The target is carbon monoxide dehydrogenase subunit G from Bacteroidota.

Target sequence: MKIKGNYTLSTTPEIFWQMVMDPDVLEKVTPGIKELKALSPDNYEALSEVKVGPVRGNFKGNLSIKDKVEQEGCTLVIDQKSKMGNVIAEIVMTLAPEGEGQTKVEYTGEAKMSGTLASMGQRIMSGVVSTLSKQFFKSMEAEIAARKA

Starting antibody Fv, with heavy chain (HC) and light chain (LC) each numbered sequentially: VH: QVQLVQSGAEVKKPGASVKVSCKASGYTFTDDTMHWVRQAPGQGLEWMGTIRFSDDYTNYAQKFQGRVSMTRDTSTSTVYMELSSLRYEDTAVYYCARRLREETGGYGPKPTYGLGYWGQGTLVTVSS VL: QSVLTQPASVSGSPGQSITISCTGTSSNIGGIGIVSWYQQHPGKAPKLMIYENSKRPSGVSSRFSGSKSGNTASLTISGLQAEDEADYYCFSYVNSSYQVFGGGTKLTVL

Co-folded model of the target and the binder:
Amino acid sequence: MKIKGNYTLSTTPEIFWQMVMDPDVLEKVTPGIKELKALSPDNYEALSEVKVGPVRGNFKGNLSIKDKVEQEGCTLVIDQKSKMGNVIAEIVMTLAPEGEGQTKVEYTGEAKMSGTLASMGQRIMSGVVSTLSKQFFKSMEAEIAARKA
Amino acid sequence: QVQLVQSGAEVKKPGASVKVSCKASGYTFTDDTMHWVRQAPGQGLEWMGTIRFSDDYTNYAQKFQGRVSMTRDTSTSTVYMELSSLRYEDTAVYYCARRLREETGGYGPKPTYGLGYWGQGTLVTVSS
Amino acid sequence: QSVLTQPASVSGSPGQSITISCTGTSSNIGGIGIVSWYQQHPGKAPKLMIYENSKRPSGVSSRFSGSKSGNTASLTISGLQAEDEADYYCFSYVNSSYQVFGGGTKLTVL
């Protein structure tokens, strides 16, 4: 399954990078997250509960970050297990300034799914990913806005 | 219901080390971070650092890098702060503190950025 | 000295309003730094009065309010009472490795 999207935030690449690389922020803004446990630098075990359309359940597994270029991008490596099946994904995220005080975040990648998740099909699962991504970015924008007062 | 109970007062000589404990009760230990804050007599509050219970992840204020060590014992719900190479200016009350948590839209309580729970403090006196 | 500057003391009469300032820089309050305020009576542990710039914990009087503008955070106490006499500290969380208290303000109720 291919993953593709973008979001423009009312903040600079420097601020967004500071926020997204802070585990305290990630635990607060990531949809469904119950626990984000640091195993080593840039390696986490995530426990989450997803409730988006037909995808409902607990997910547990690894999240790691590699290929970091400060304020420009990184690669997210996702390996999650659930009763509905497993998800393995690699997602490249890039940041660029967009006009005054804005940042465009683009993300592209591929996900491999098993079990019930694989049988749902690309259209359903693309809708789930889009919903989770929008929730993440809206929460991140709200967090940044709350800090500015 | 949340309680943080610290070890008793200590008197140490310059150059020694001190280890202060903070035992937590009334909540699940594994999903939060303990802060350490000190206050010298007649002075203000000073943030020293944090330790996360689940993974022993630590962050130290630059001033204390190389002299402070924070550890935890998950079996006793206890964190420790050890300060080495003590000087007279390390005489202070040492507090442990934990963030207030609040409900966030059906995903259960999550930590805020406010230190809502404090231990009673531990006086450490550095004296010859 | 703290990078967050508070007045050393402030005074007011019962029933009045007072404001305690906390001035930082673009590296903290003026940037992504988020502010909390603590009250401390002599010999006691600090108590959280305001968090996340302007929120009150359960059990804190609505007489206490917080705000932030530019590099400055403010704690306002209305309807001043004798028991409000205490030390007050601002605190800015910037990230997991950079967190800082202000120098503190002694509030006297005359």

All structures and effects described here are computational predictions, and none comes from experiment.

## Mutant 1

HC Arg99Thr ranks level with the starting design, which remains the running best. Arg99, in CDR-H3, forms a salt bridge with target Asp24, whereas the short, neutral threonine makes no lasting contact. HC Arg52 now pairs with Asp24, which may compensate for the loss.

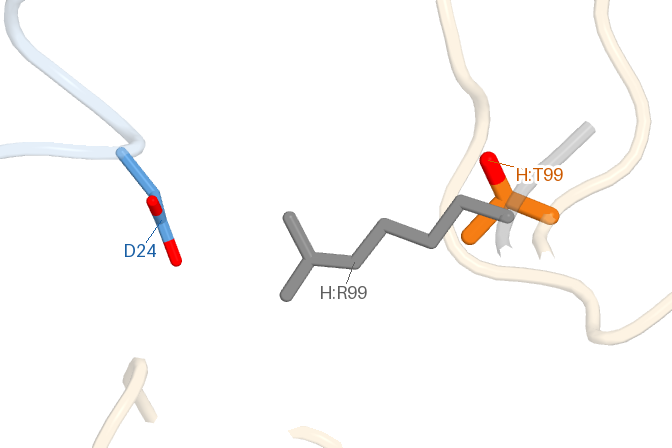
HC Arg99Thr near target Asp24, with the old side chain gray, the new one orange and target residues blue. Only one of the repeated predictions is pictured each time, with dashes for its possible hydrogen bonds; the text counts only contacts that most of the models share.

## Mutant 2

HC Asp55Gln + LC Asn53Lys is a better predicted binder and becomes the running best. In CDR-H2, Asp55 hydrogen-bonds to the backbone of target Ala38, while Gln55 rests against Leu39. In CDR-L2, the longer Lys53 exchanges a hydrogen bond to the target backbone at Ala146 for one at Ala149, against which it also packs.

Elsewhere, HC Arg52 pairs with target Asp24, HC Tyr57 meets Pro41 and HC Lys110 bonds to the Lys34 backbone, although LC Glu52 loses its salt bridge to target Lys28. Either mutation could account for the gain.

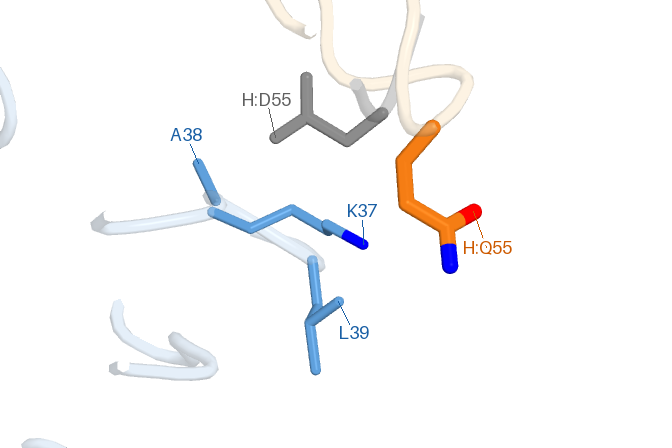
HC Asp55Gln beside target Lys37, Ala38 and Leu39.

## Mutant 3

With LC Gly31Lys + LC Tyr93Leu, the modelled interface deteriorates sharply, and the pair is dropped. In the running best, Gly31 of CDR-L1 grazes target Arg147 and Lys148, and Tyr93 of CDR-L3 hydrogen-bonds to target Asp22 and Asp24. The mutant cannot be placed reliably, so its contacts are unknown. Leucine lacks the hydroxyl for those bonds, and lysine would bring positive charge toward basic residues, making both plausible causes.

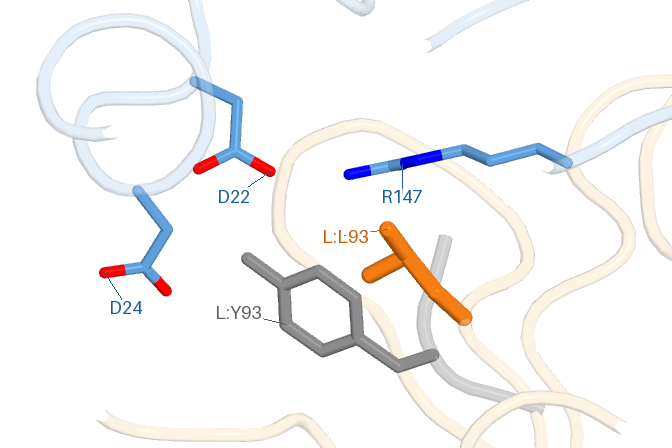
LC Tyr93Leu, superposed on the earlier design's pose, with target Asp22, Asp24 and Arg147.

## Mutant 4

HC Tyr107Asp + LC Ile34Gln scores below the running best and is not kept. The ring of Tyr107, in CDR-H3, lies against target Lys34, whereas aspartate only brushes Ile33 and Lys34. In CDR-L1, Gln34 packs against target Arg147 as isoleucine does. HC Arg52 gains bonds to target Glu27 and Leu36, but HC Lys110 and the framework residue LC Lys68 lose hydrogen bonds to the backbone at Lys34 and Arg147, respectively. Reduced aromatic packing may contribute, though neither mutation is tested alone.

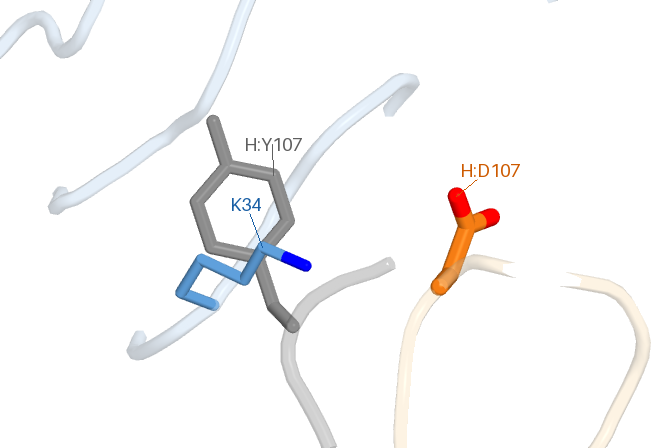
HC Tyr107Asp near target Lys34, with the old binder superposed on the new pose.

## Mutant 5

HC Asp31Gly ranks lower than the running best and is discarded. Asp31, in CDR-H1, sits near the similarly charged target Glu35, which glycine scarcely reaches. Relieving that repulsion might be expected to help, so the local contacts do not explain the result. HC Lys110 loses its bond to the target Lys34 backbone, and glycine may also loosen the loop.

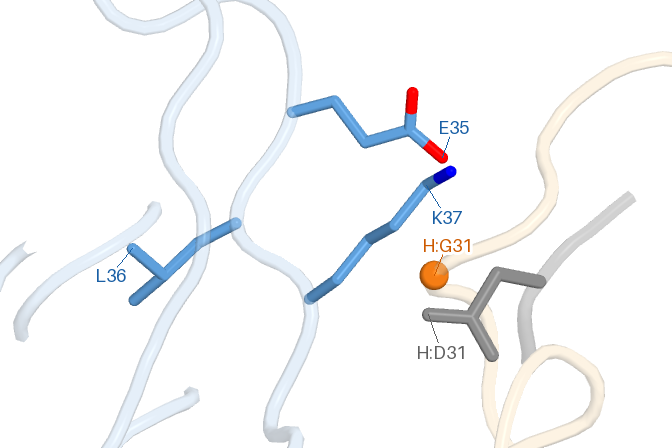
HC Asp31Gly beside target Glu35, Leu36 and Lys37.

## Mutant 6

LC Ile32Phe scores about the same as the running best and is not adopted. At this CDR-L1 position, isoleucine contacts target Met19 and Arg147, while phenylalanine lies against Ile15 and Gln18 in a shifted pose. HC Arg52 and Arg99 gain salt bridges to target Glu27, and HC Tyr107 bonds to Gln135. Meanwhile, HC Gln55, Tyr57 and Lys110 release target Leu39, Pro41 and Lys34. The gains and losses appear to cancel.

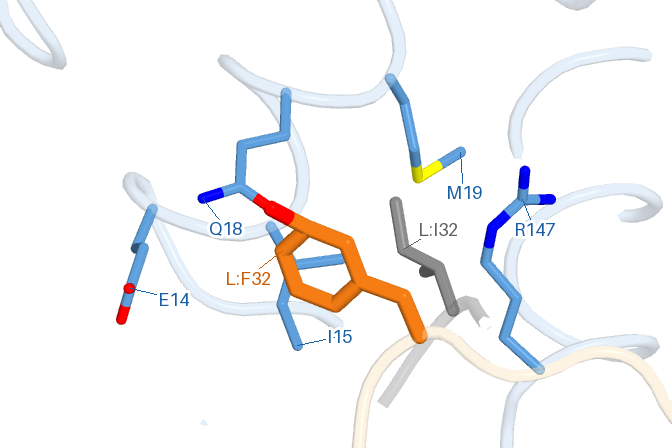
LC Ile32Phe among target Glu14, Ile15, Gln18, Met19 and Arg147.

## Mutant 7

HC Arg52Val leaves the ranking essentially unchanged, and the running best stands. Arg52, in CDR-H2, forms a salt bridge with target Asp24, and valine has no persistent contact. As with HC Arg99, an individual charge pair with Asp24 seems dispensable, perhaps because it barely repays the cost of displacing water.

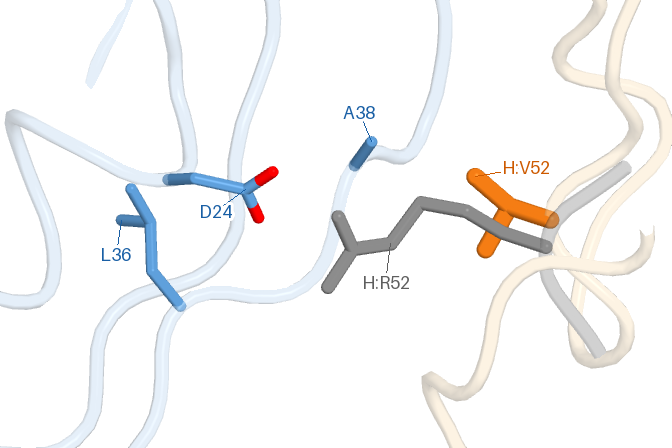
HC Arg52Val with target Asp24, Leu36 and Ala38.

## Mutant 8

With HC Pro111Trp, the modelled interface improves, and this mutant becomes the running best. Pro111, in CDR-H3, has no stable contact, but tryptophan lies across target Asp24 and Lys28, a helical turn apart. Its broad ring can cover the aliphatic parts of charged side chains, which probably underlies the gain.

The pose also shifts. HC Tyr113 settles against target Lys28, HC Arg52 pairs with Glu27, and HC Gln55 moves from Leu39 to Lys37. HC Tyr57 leaves target Pro41, and HC Lys110 leaves the Lys34 backbone.

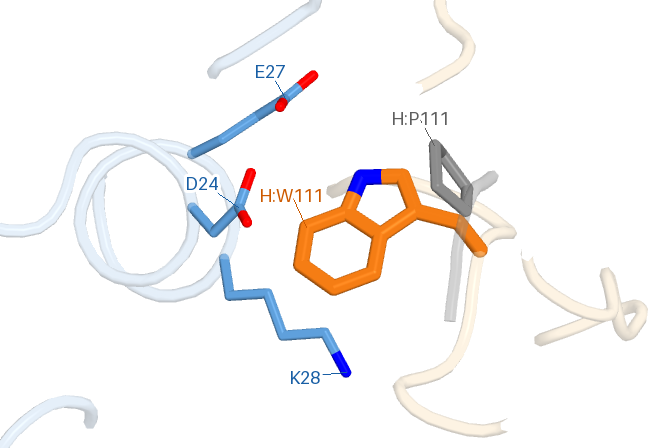
HC Pro111Trp beside target Asp24, Glu27 and Lys28.

## Mutant 9

LC Ile32Met + LC Gly33Leu is a much poorer predicted binder and is rejected. In the running best, Ile32 packs against target Ile15 and Gln18 and bonds through its backbone to Arg147, which Gly33 just touches. No dependable pose emerges for the mutant. Since position 32 tolerates phenylalanine, suspicion falls on leucine at 33, which could crowd the interface or prevent a backbone conformation that requires glycine.

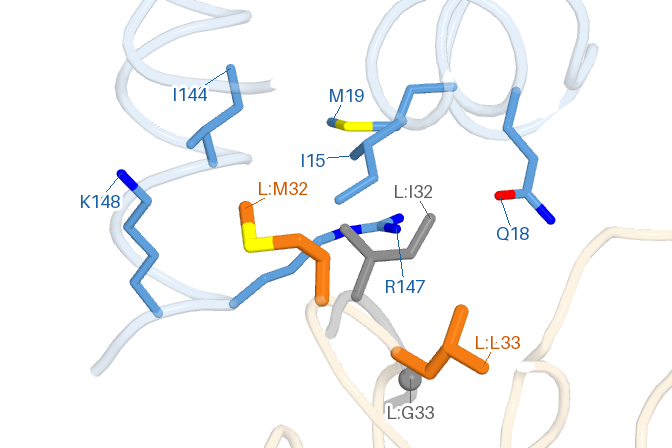
LC Ile32Met + LC Gly33Leu with target Ile15, Gln18, Met19, Ile144, Arg147 and Lys148.

## Mutant 10

HC Trp111Glu scores far below the running best, so tryptophan stays. The mutation replaces the ring covering target Asp24 and Lys28 with a negative charge close to Asp24. The pose shifts, and HC Tyr57 and Tyr107 find new packing, but target Glu27 loses HC Arg52, and Lys28 loses both HC Tyr113 and LC Glu52. Lost packing and charge repulsion probably act together.

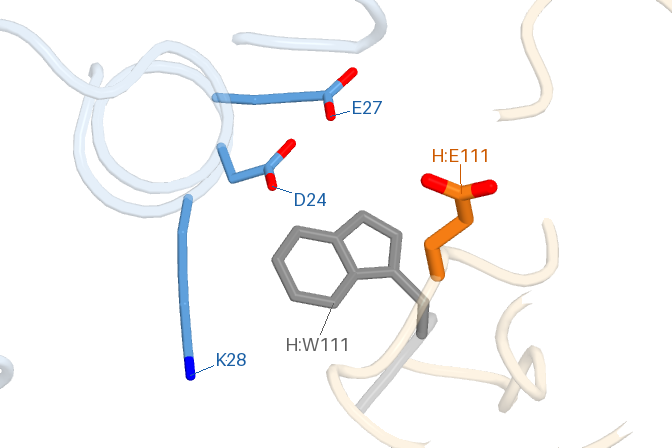
HC Trp111Glu beside target Asp24, Glu27 and Lys28.

## Mutant 11

HC Tyr107Asn + LC Gly33Leu ranks much lower than the running best and is not carried forward. Tyr107 rests on target Gly32, whereas asparagine makes no lasting contact. Leu33 skims target Gln18 instead of Arg147, and LC Lys68 loses its bond to the Arg147 backbone, although LC Ile32 gains packing against Lys148. Both mutants containing Leu33 fare badly, as do, to differing degrees, both lacking Tyr107, but the effects cannot be separated.

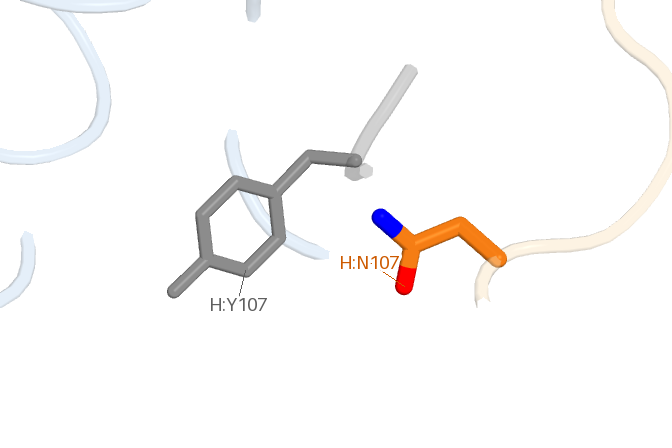
HC Tyr107Asn, with the old binder superposed on the new pose and no target residue near enough to show.

## Mutant 12

For HC Tyr113Trp + LC Ile32Ser, the predicted binding is about unchanged, and neither mutation is retained. In CDR-H3, Trp113 keeps the tyrosine's packing against target Lys28, extends it to Asp24 and Val25, and hydrogen-bonds to Glu143. Ser32 trades packing on target Ile15 and Gln18 for a hydrogen bond to Gln18, preserving the backbone bond to Arg147. Both mutations may be neutral, or a gain at one site may offset a loss at the other.

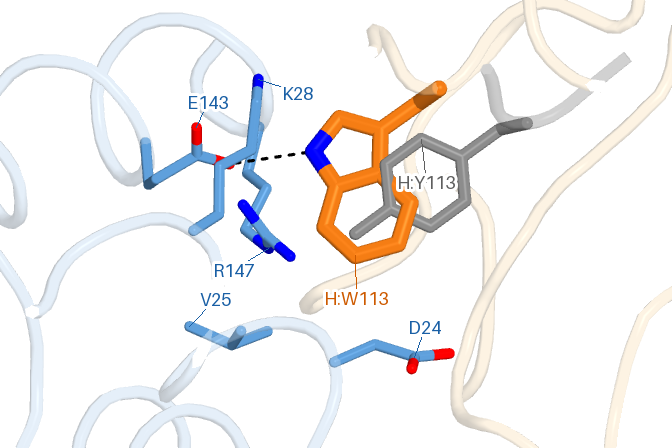
HC Tyr113Trp among target Asp24, Val25, Lys28, Glu143 and Arg147.

## Mutant 13

HC Gln55Asp + LC Ile32Leu is a poorer predicted binder than the running best and is set aside. Gln55 packs against target Lys37, while the restored aspartate lies near the negative charge of Glu35. Leu32 preserves the isoleucine's contacts and adds packing against target Arg147. HC Lys110 gains a bond to the target Thr30 backbone, but HC Arg52 releases Asp24 and LC Tyr93 releases Asp22. Aspartate is the likelier cause, consistent with mutant 2, though it is never tested alone.

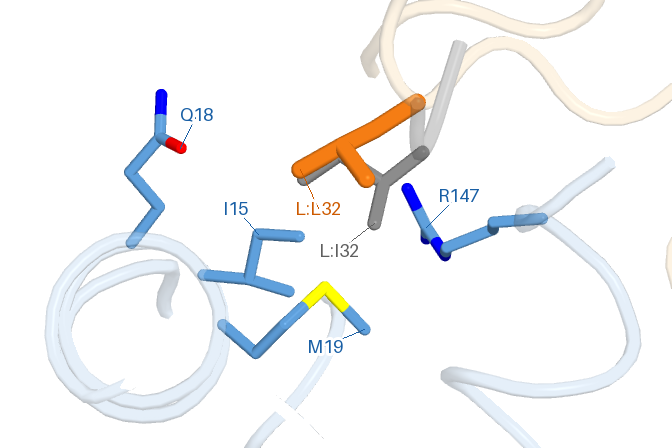
LC Ile32Leu with target Ile15, Gln18, Met19 and Arg147.

## Mutant 14

HC Tyr57Lys scores above the running best and replaces it. Tyr57, in CDR-H2, lies against target Ala38, whereas lysine only grazes Pro23 and Asp24, and HC Arg52 loses its salt bridge to Asp24. These contacts do not account for the gain. Longer-range attraction to the acidic patch around target Asp24 is one possibility.

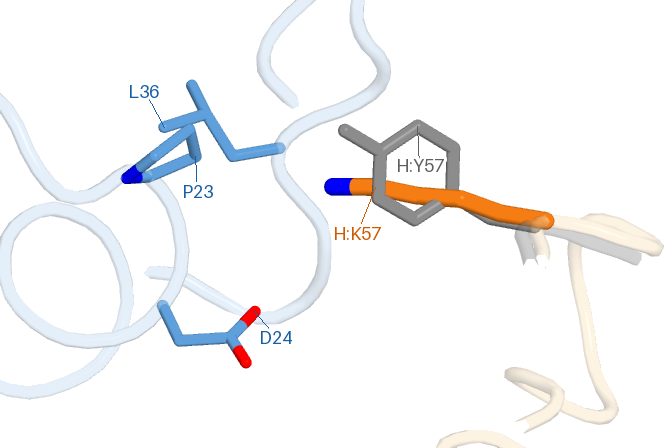
HC Tyr57Lys near target Pro23, Asp24 and Leu36, with the old binder superposed on the new pose.

## Mutant 15

The modelled interface deteriorates markedly with HC Lys110Tyr, so lysine is kept. Lys110, in CDR-H3, hydrogen-bonds to the backbone of target Lys28. Tyrosine finds no consistent contact, and a new bond from LC Tyr93 to target Asp24 does not compensate. Lys110 reaches different backbone sites in different designs, suggesting that a flexible, positively charged donor suits this position better than a rigid ring.

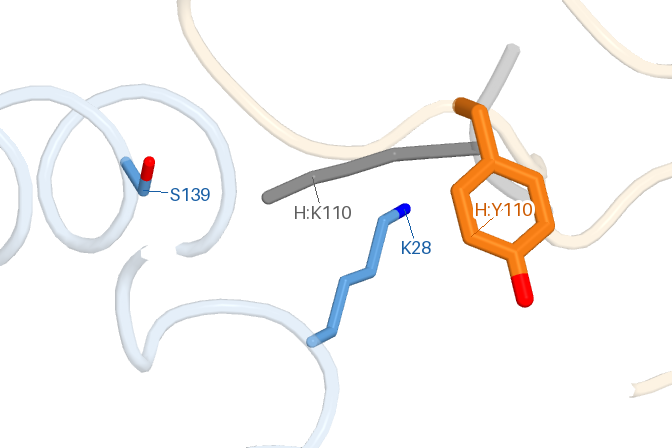
HC Lys110Tyr with target Lys28 and Ser139.

## Mutant 16

HC Asp32Ser + LC Gly31Pro ranks higher and becomes the running best. Neither aspartate nor serine at HC position 32, in CDR-H1, maintains a target contact. LC Pro31 packs against target Ile15, which glycine only brushes, and LC Ile32 shifts from Met19 and Arg147 onto Ile15. HC Arg52 and Arg99 both pair with target Asp24. Proline may add nonpolar contact and stiffen CDR-L1, while serine removes a negative charge facing a partly acidic target, but their shares are unresolved.

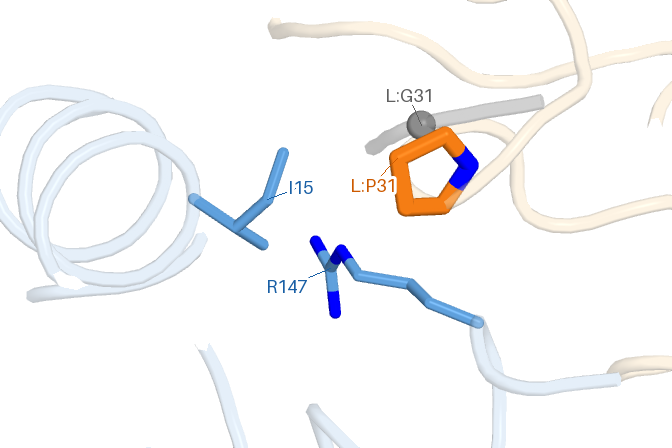
LC Gly31Pro beside target Ile15 and Arg147.

## Final design

Mutant 16 is the best design overall, ranking far above the start with a confidently predicted interface. It carries HC Asp32Ser + Asp55Gln + Tyr57Lys + Pro111Trp and LC Gly31Pro + Asn53Lys.

Final sequences: VH: QVQLVQSGAEVKKPGASVKVSCKASGYTFTDSTMHWVRQAPGQGLEWMGTIRFSQDKTNYAQKFQGRVSMTRDTSTSTVYMELSSLRYEDTAVYYCARRLREETGGYGPKWTYGLGYWGQGTLVTVSS VL: QSVLTQPASVSGSPGQSITISCTGTSSNIGPIGIVSWYQQHPGKAPKLMIYEKSKRPSGVSSRFSGSKSGNTASLTISGLQAEDEADYYCFSYVNSSYQVFGGGTKLTVL

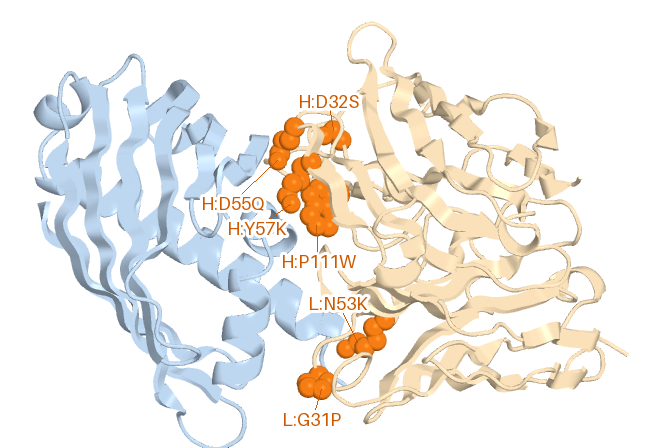
The final complex, with the target pale blue, the binder pale orange and side chains that differ from the start as orange spheres.

## What the predictions favor

The predictions favor aromatic packing on the target helix bearing Asp24 and Lys28, supplied by HC Trp111 and Tyr113, with the clearest evidence for Trp111. Nearby, target Asp22, Asp24 and Glu27 suit donors and positive charges: LC Tyr93 provides hydrogen bonds, and HC Arg52 and Arg99 provide salt bridges, although each arginine is individually replaceable in earlier designs. Target Lys28 pairs with LC Glu52. Lysine is preferred to tyrosine at HC 57 and 110, although neither has a persistent contact in the final model.

Mutation pairs give more tentative support for neutral HC Gln55 against target Lys37, aromatic HC Tyr107 near Gln135, and nonpolar LC Pro31 against Ile15. LC Lys53 and Lys68 donate hydrogen bonds to the target's C-terminal backbone. LC position 32 appears permissive, keeping its backbone bond to target Arg147 with several side chains.

The mutations to avoid are glutamate at HC 111, tyrosine at HC 110 and glycine at HC 31. On paired evidence only, the predictions also disfavor aspartate at HC 55, small polar residues at HC 107, bulk at LC 33, and LC Lys31 combined with the loss of LC Tyr93.